A loop tyrosine was the landmark of this site on bacterial pyridoxamine 5'-phosphate oxidase, with the two helices of a 91-residue minibinder meeting over its ring. Every structure here was computed, and every effect reflects a model's judgement of the interface rather than a measurement.

Target sequence: MGVATMTRAEREAFLAETRYGVLSVAREGRGPVSVPIWHRWDAEHGELRFTSGLYSKKGKALVAAGRASYTVHDPDLGRGRYVMVEGPVTYDEDFDIDVELIGVGKRYQGDERGEAYVRSTYMDGDKVLYHIVLWRIAAETWLSFDTAKLG

Starting binder, the first baseline: HREEIKKILEKILKEDIKELEEVRKEFKELHRQIEKAMKAVEKLLKKNGSEEAKKLLEILKAIKEAVEDEAEEIIDQQFFVEMALEQVKKA

Predicted complex (target, then binder):
Amino acid sequence: MGVATMTRAEREAFLAETRYGVLSVAREGRGPVSVPIWHRWDAEHGELRFTSGLYSKKGKALVAAGRASYTVHDPDLGRGRYVMVEGPVTYDEDFDIDVELIGVGKRYQGDERGEAYVRSTYMDGDKVLYHIVLWRIAAETWLSFDTAKLG
Amino acid sequence: HREEIKKILEKILKEDIKELEEVRKEFKELHRQIEKAMKAVEKLLKKNGSEEAKKLLEILKAIKEAVEDEAEEIIDQQFFVEMALEQVKKA
């Protein structure tokens, strides 16, 4: 336990903010898939959630690995802090589109622009395209750091 | 000169976004066409259960999965270009 480690409340609050994080998924004999995603922290279930196609490059890696990590950092150079969460991965093909797809778009791009982006990009009418599923990382392992705790 | 370069970059990035939007429309239509073909083959399987229809369905599934993968790549590319445009506007 480092003196700069965040409390549970602090790391969950950090994940609940709108931040660009990096999903990392291990692969056999290759470097991991490491890609930015939009995320939603589900505090009720202790899960890091995001949507992506089941047969996308990241989706195939997730199925094969069964585990993933997700790291967000503060881009402010004057404040060194980050949170990483890691755990087993599952997915749901049937999910609340308003919460998990449209709602996340609204959070990252604003209500009108975010919904328009999601509908034009990932939907045809009410149908979700490209076999997009809801991915869940159950939060088992955490790593966190906040340089403000060192002073 | 800086404002002229900024305007040129904005124009280039906006044109790239427009081109990527057209490609996405084509992929949306292709995906629809593959799904229609799969439904027709599934209907044939219910009637006959032929080995040829089973093989065709497997091929169509593989093509559909490849289209879904590529569509996500194009969507990600457009998102990155849109982020670049926002950075140019801020500069």
């Amino acid at each position: 336990m480092g003196v700069a480690t965040m409390t549970r409340a602090e790391r969950e609050a950090f994940l609940a903010e709108t931040r660009y994080g990096v999903l990392s998924v291990a692969r056999e004999g290759r470097g991991p898939v490491s890609v930015p995603i939009w995320h939603r922290w589900d505090a009720e279930h202790g899960e890091l959630r995001f949507t992506s196609g089941l047969y996308s490059k990241k989706g195939k890696a997730l199925v094969a690995a069964g585990r993933a990590s997700y790291t967000v950092h503060d881009p402010d150079l004057g404040r060194g802090r980050y949170v990483m969460v890691e755990g087993p991965v599952t997915y749901d093909e049937d999910f609340d589109i308003d919460v998990e797809l449209i709602g996340v778009g609204k959070r990252y791009q604003g209500d009108e622009r975010g919904e328009a982006y999601v509908r034009s990009t990932y939907m045809d009418g009410d149908k979700v395209l490209y076999h997009i599923v809801l991915w869940r990382i159950a939060a088992e392992t955490w790593l966190s750091f906040d340089t403000a705790k060192l002073g | 000169h800086r404002e002229e370069i900024k305007k040129i970059l904005e124009k280039i990035l906006k044109e790239d976004i427009k081109e990527l939007e057209e490609v996405r429309k084509e992929f949306k239509e292709l995906h629809r066409q593959i799904e229609k073909a799969m439904k027709a083959v599934e209907k044939l399987l219910k009637k006959n259960g032929s080995e040829e229809a089973k093989k065709l369905l497997e091929i169509l599934k593989a093509i559909k999965e490849a289209v879904e993968d590529e569509a996500e790549e194009i969507i990600d590319q457009q998102f990155f270009v849109e982020m670049a445009l926002e950075q140019v506007k801020k500069a």

That landmark was the target's Tyr130, contacted by binder His31, Glu68, Ala71 and Ile75. Nearby, binder carboxylates faced the target's Lys57, Lys58 and Lys60, while binder Phe79 lay against target Tyr20 and Trp38. All mutations below were made in the binder.

The first mutant, H31L with E35R, was predicted to impair binding. Leu31 still touched the target's Tyr130. Arg35 gave up the salt bridge to target Lys127 for one to Asp124, which left it close to that lysine's positive charge. Repulsion may have contributed, though neither mutation was tested alone.

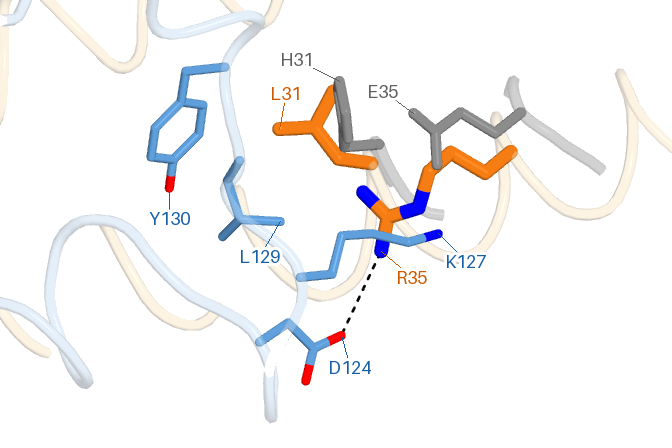
H31L and E35R near target Asp124, Lys127 and Tyr130, with old side chains in gray, new ones in orange and target residues in blue. In every panel, a dashed line is a polar contact in that particular model; the text counts only contacts that most of the models share.

F27Y with E86I left predicted binding about the same. Either ring at position 27 only grazed the target's Tyr130. Ile86 lost the salt bridge to target Arg113 and found no lasting replacement, suggesting that this ion pair was dispensable.

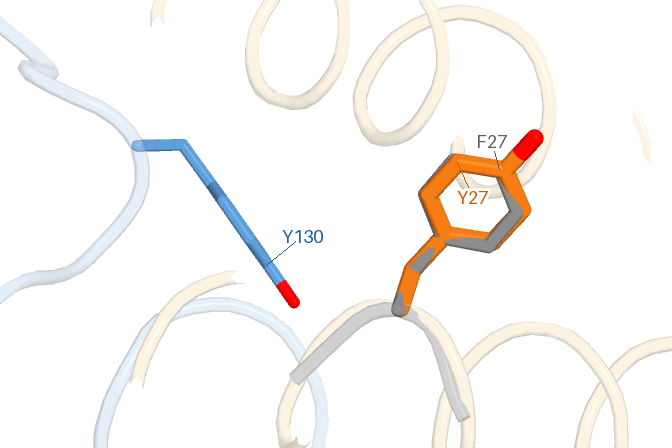
F27Y beside target Tyr130.

Combining E65W and F79Y made no real difference to the prediction. Trp65 rested against the target's Tyr55, as the glutamate had. Tyr79 stayed against target Trp38 and exchanged a packing contact with Tyr20 for a hydrogen bond, so both residues largely kept their old partners.

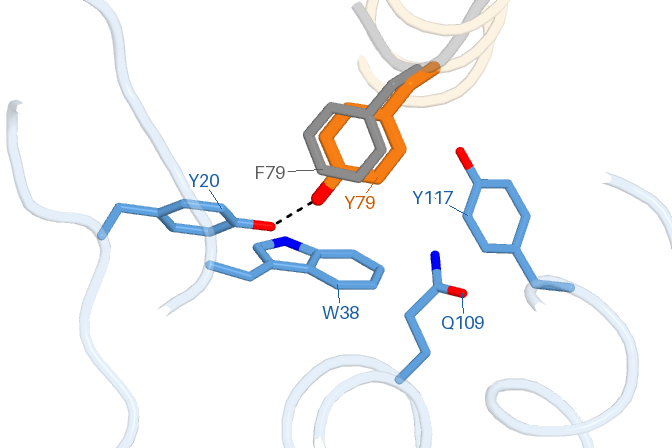
F79Y among target Tyr20, Trp38, Gln109 and Tyr117.

With R24F and E82D, the design was far less likely to bind, by the model. Binder Arg24 had lain against the target's Thr121 and hydrogen-bonded to it, whereas Glu82 had only brushed target Tyr117. The mutant could not be placed reliably, so there were no new contacts to interpret.

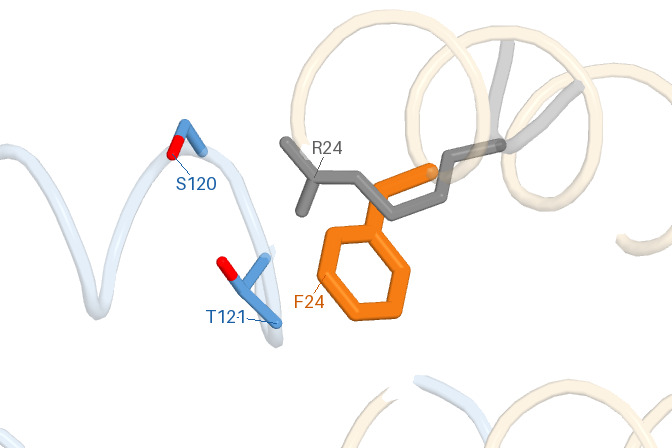
R24F with target Ser120 and Thr121.

R24M on its own was predicted to impair binding. Methionine lost both interactions with the target's Thr121 and leaned against Tyr130 instead, while binder Asp69 lost its salt bridge to target Lys60. A flexible nonpolar chain apparently could not replace arginine's combination of reach and hydrogen-bond donors.

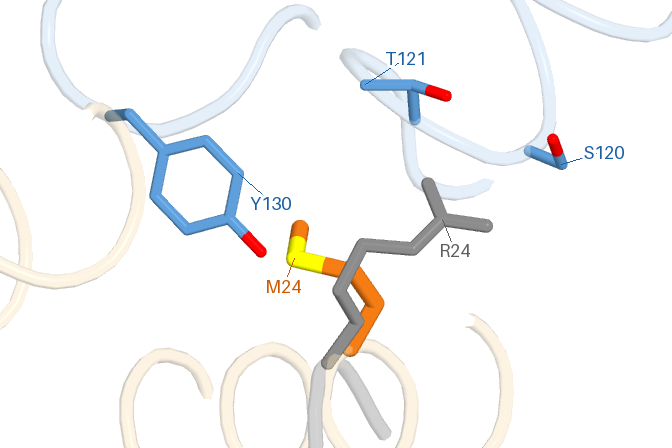
R24M near target Ser120, Thr121 and Tyr130.

The model rated K28M with D69P less likely to bind. Met28 stayed against the target's Leu129 but could not hydrogen-bond to the Met123 backbone as lysine had. Pro69 touched target Tyr55, having surrendered aspartate's contacts with Ser56, Lys57 and Lys60. Proline also tends to disrupt helices, so there were several plausible causes.

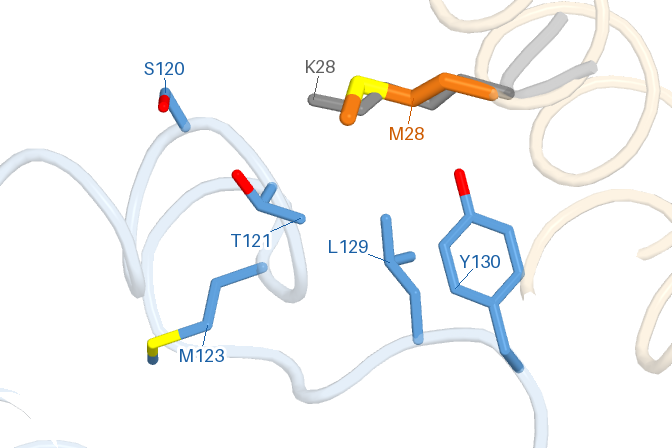
K28M near target Met123, Leu129 and Tyr130.

K28I alone also impaired predicted binding. The contact with target Leu129 survived, and the hydrogen bond to the Met123 backbone did not. That loss may have mattered in this baseline, as may isoleucine's β-branched shape, which suits a helix less well.

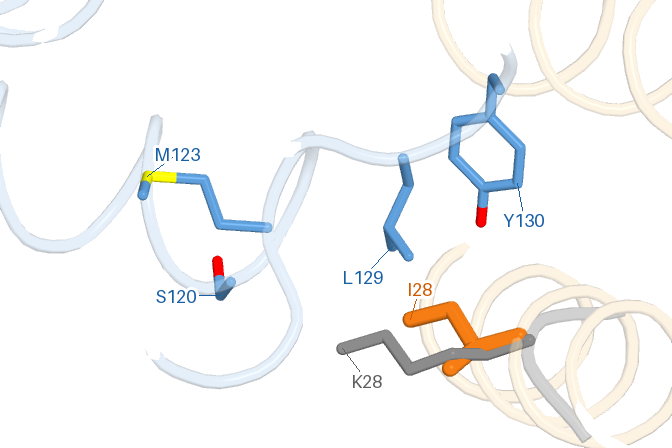
K28I beside target Met123 and Leu129.

E65K made binding less likely, by the model. Lysine still lay against the target's Tyr55, but binder Asp69 lost its salt bridge to target Lys57, and binder Glu73 no longer nestled against that lysine. Some contacts formed elsewhere, yet adding a positive charge near this basic patch seemed to unsettle it.

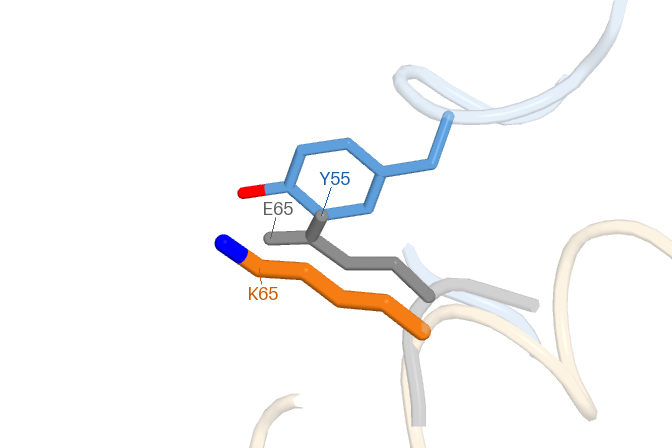
E65K next to target Tyr55.

Pairing R24G with E73A was predicted to weaken binding. Glycine abandoned the target's Thr121 and scarcely reached Tyr130, while alanine lost the packing and salt bridge with target Lys57. The result agreed with the other Arg24 replacements, although the cost could not be divided between the mutations.

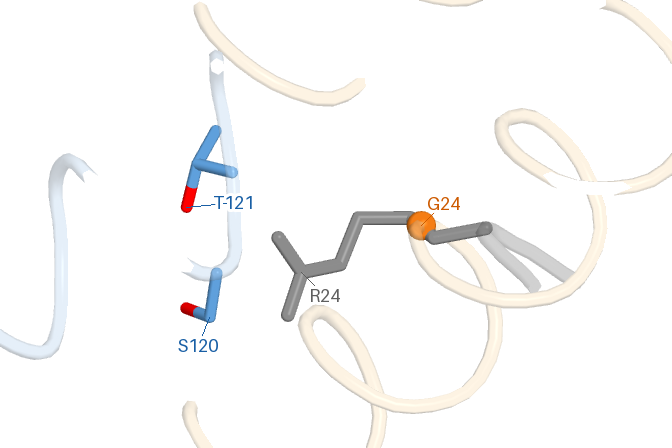
R24G with target Ser120 and Thr121.

E68L with E73Q was predicted to impair binding severely. Binder Glu68 had flanked the target's Tyr130, and Glu73 had paired with target Lys57. The model found no trustworthy arrangement for this mutant. Removing negative charge near the lysines was a possible cause, but no contacts were available to confirm it.

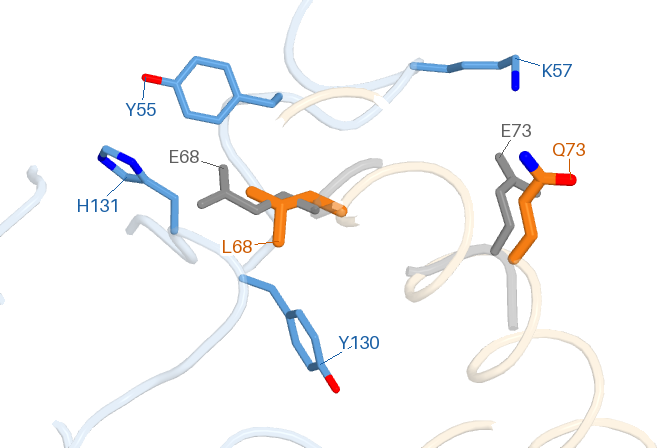
E68L and E73Q with target Tyr55, Lys57, Tyr130 and His131.

H31Y with R32L was predicted to improve binding, and the pair became the baseline. Where histidine had touched only the target's Tyr130, Tyr31 spanned Leu129 and Tyr130 and hydrogen-bonded to the latter's backbone. Leu32 settled against target Asp124, which arginine had hardly reached. Fuller coverage of this loop probably explained the gain, with either mutation or both responsible.

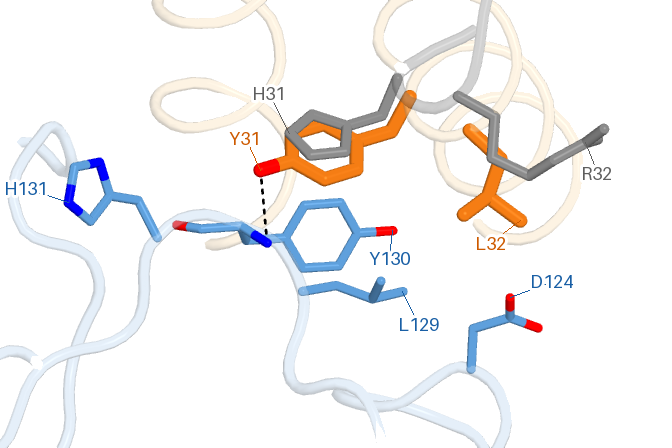
H31Y and R32L against target Asp124, Leu129 and Tyr130.

On this new baseline, K28R left the prediction essentially unchanged. Lysine had been hydrogen-bonding to the backbones of target Ser120 and Met123. Arginine kept the Met123 bond and the Leu129 contact and added a salt bridge to Asp124. Losses elsewhere, including the salt bridge from binder Asp76 to target Lys58, may have offset that addition.

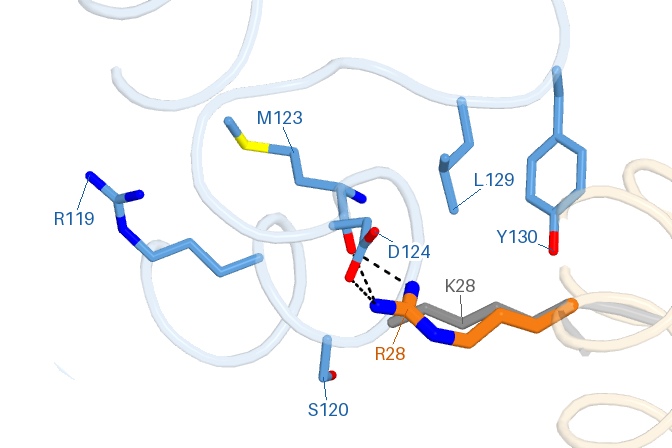
K28R among target Ser120, Met123, Asp124 and Leu129.

A mutant carrying F27Y and K28L was about as likely to bind as the baseline, by the model. Tyr27 made no persistent contact, and Leu28 kept the target's Leu129 while losing lysine's backbone hydrogen bonds. Those bonds were evidently not essential here. The contrast with K28I could have reflected leucine's better fit in a helix or the changed neighbours.

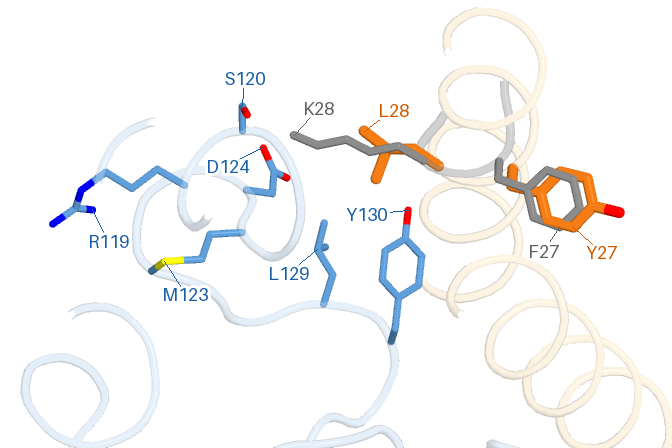
F27Y and K28L near target Met123, Leu129 and Tyr130.

Shortening two acids with E35D and E72D had no clear effect on predicted binding, so neither was kept from this mutant. Asp35 still paired with the target's Lys127. Asp72 held on to target Ser52, Ser56 and Lys58, though it lost the hydrogen bonds to Ser56 and the Gly53 backbone. Retaining the charges seemed to be enough.

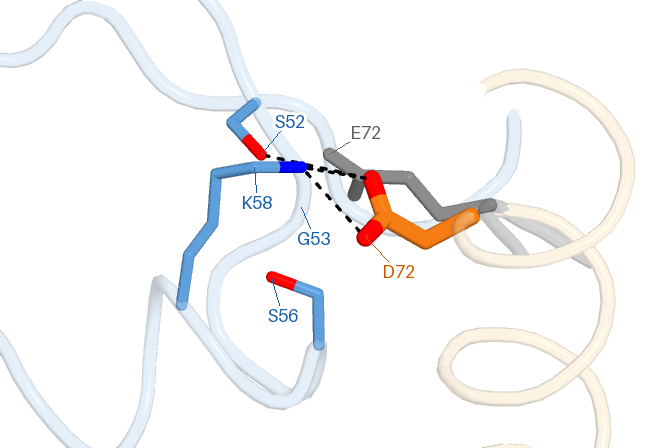
E72D among target Ser52, Gly53, Ser56 and Lys58.

F79N made the design more likely to bind, by the model, and joined the baseline. Phenylalanine had contacted the target's Tyr20, Trp38 and Tyr117. Asparagine let go of Tyr20, kept the other two and added a hydrogen bond to Tyr117. Since tyrosine at position 79 had also formed a hydrogen bond, without benefit in its double mutant, the amide's small size or placement probably mattered too.

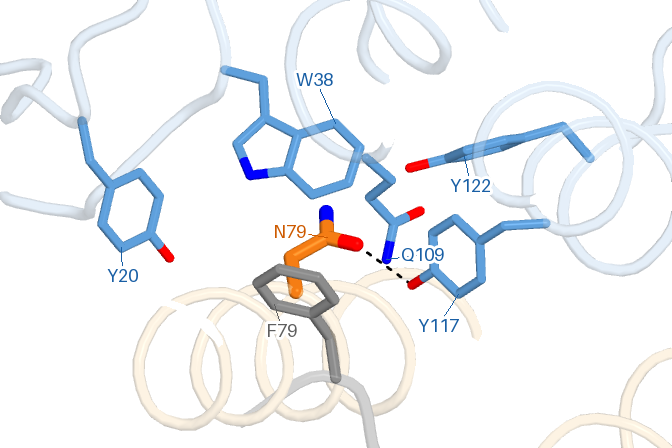
F79N among target Tyr20, Trp38, Tyr117 and Tyr122.

With E65S and E68K, predicted binding held roughly steady. Ser65 drifted off the target's Tyr55, while Lys68 still lay alongside Tyr130, so a glutamate was apparently not required at either position. Binder Asp69 lost its salt bridge to target Lys57, as it had with E65K, which meant that loss alone was an incomplete explanation of the earlier result.

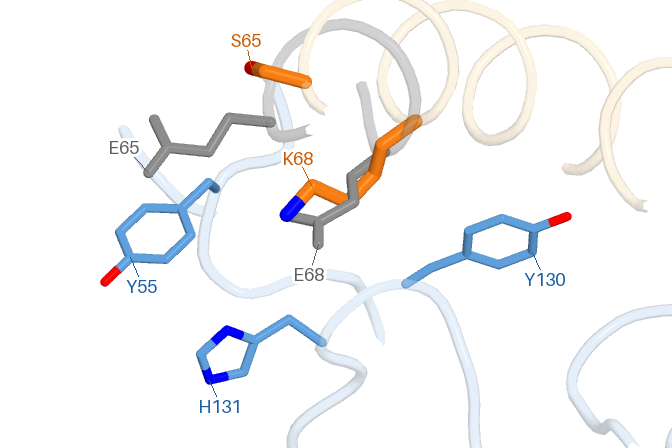
E65S and E68K near target Tyr55, Tyr130 and His131.

E72D together with M83F was predicted to improve binding, and both were kept. Asp72 preserved glutamate's bonds to target Ser52, Gly53 and Lys58 and added a hydrogen bond to Ser56. Phe83 sat against target Tyr20 and Tyr108, giving up methionine's contact with Trp38, which gained contacts from binder Asn79 and Glu82. Aromatic packing was a plausible source of the gain, since E72D had been neutral alongside E35D, but M83F was never tested alone.

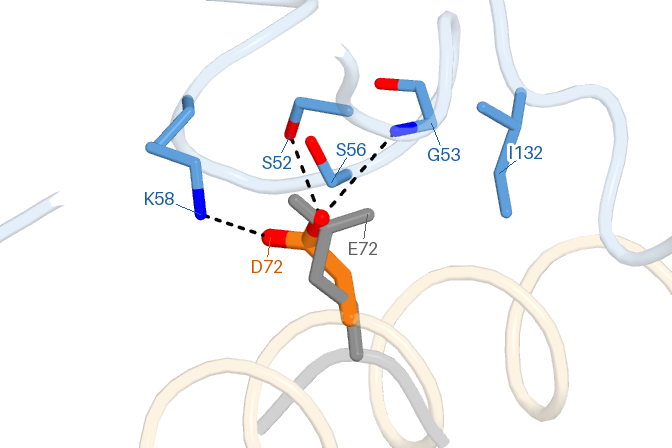
E72D with target Ser52, Gly53, Ser56 and Lys58.

The best design overall thus carried H31Y, R32L, E72D, F79N and M83F. By the model, it was far more likely to bind than the starting design, and its interface was predicted with confidence.

Final binder: HREEIKKILEKILKEDIKELEEVRKEFKELYLQIEKAMKAVEKLLKKNGSEEAKKLLEILKAIKEAVEDEADEIIDQQNFVEFALEQVKKA

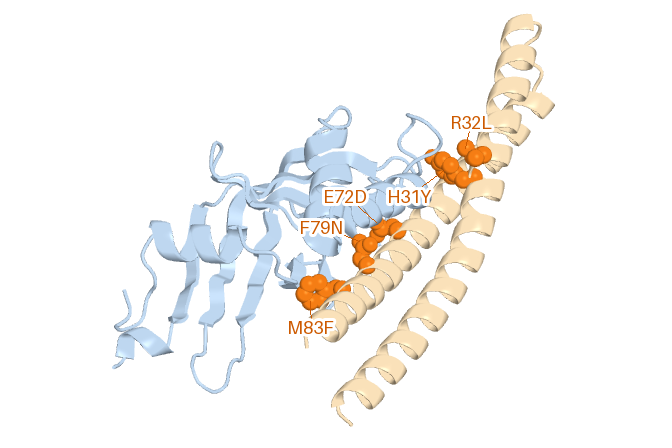
The final complex, with the target in pale blue, the binder in pale orange and side chains that differ from the start as orange spheres.

On the binder's first helix, the predictions favored Arg24 reaching the target's Ser120 and Thr121, with Tyr31 and Leu32 together covering the loop from Asp124 to Tyr130. Position 28 accepted lysine, arginine or leucine against target Leu129 once that pair was present, and either acid at 35 suited target Lys127.

On the second helix, they favored a carboxylate at 72 for the target's Ser52, Ser56 and Lys58, with acids at 69, 73 and 76 facing Lys57 and Lys58. Binder Ala71 and Ile75 supplied nonpolar contact with target Tyr130, though neither was varied. The target's aromatic cluster was best served by a small amide at 79 near Trp38 and Tyr117, plus phenylalanine at 83 against Tyr20 and Tyr108, the latter introduced along with Asp72. Positions 27 and 86 appeared tolerant.

The clearest things to avoid, by the model, were replacing Arg24, putting lysine at 65 and putting isoleucine at 28. Arginine at 35, proline at 69 and loss of the acid at 73 also looked risky, although each was seen only alongside another mutation.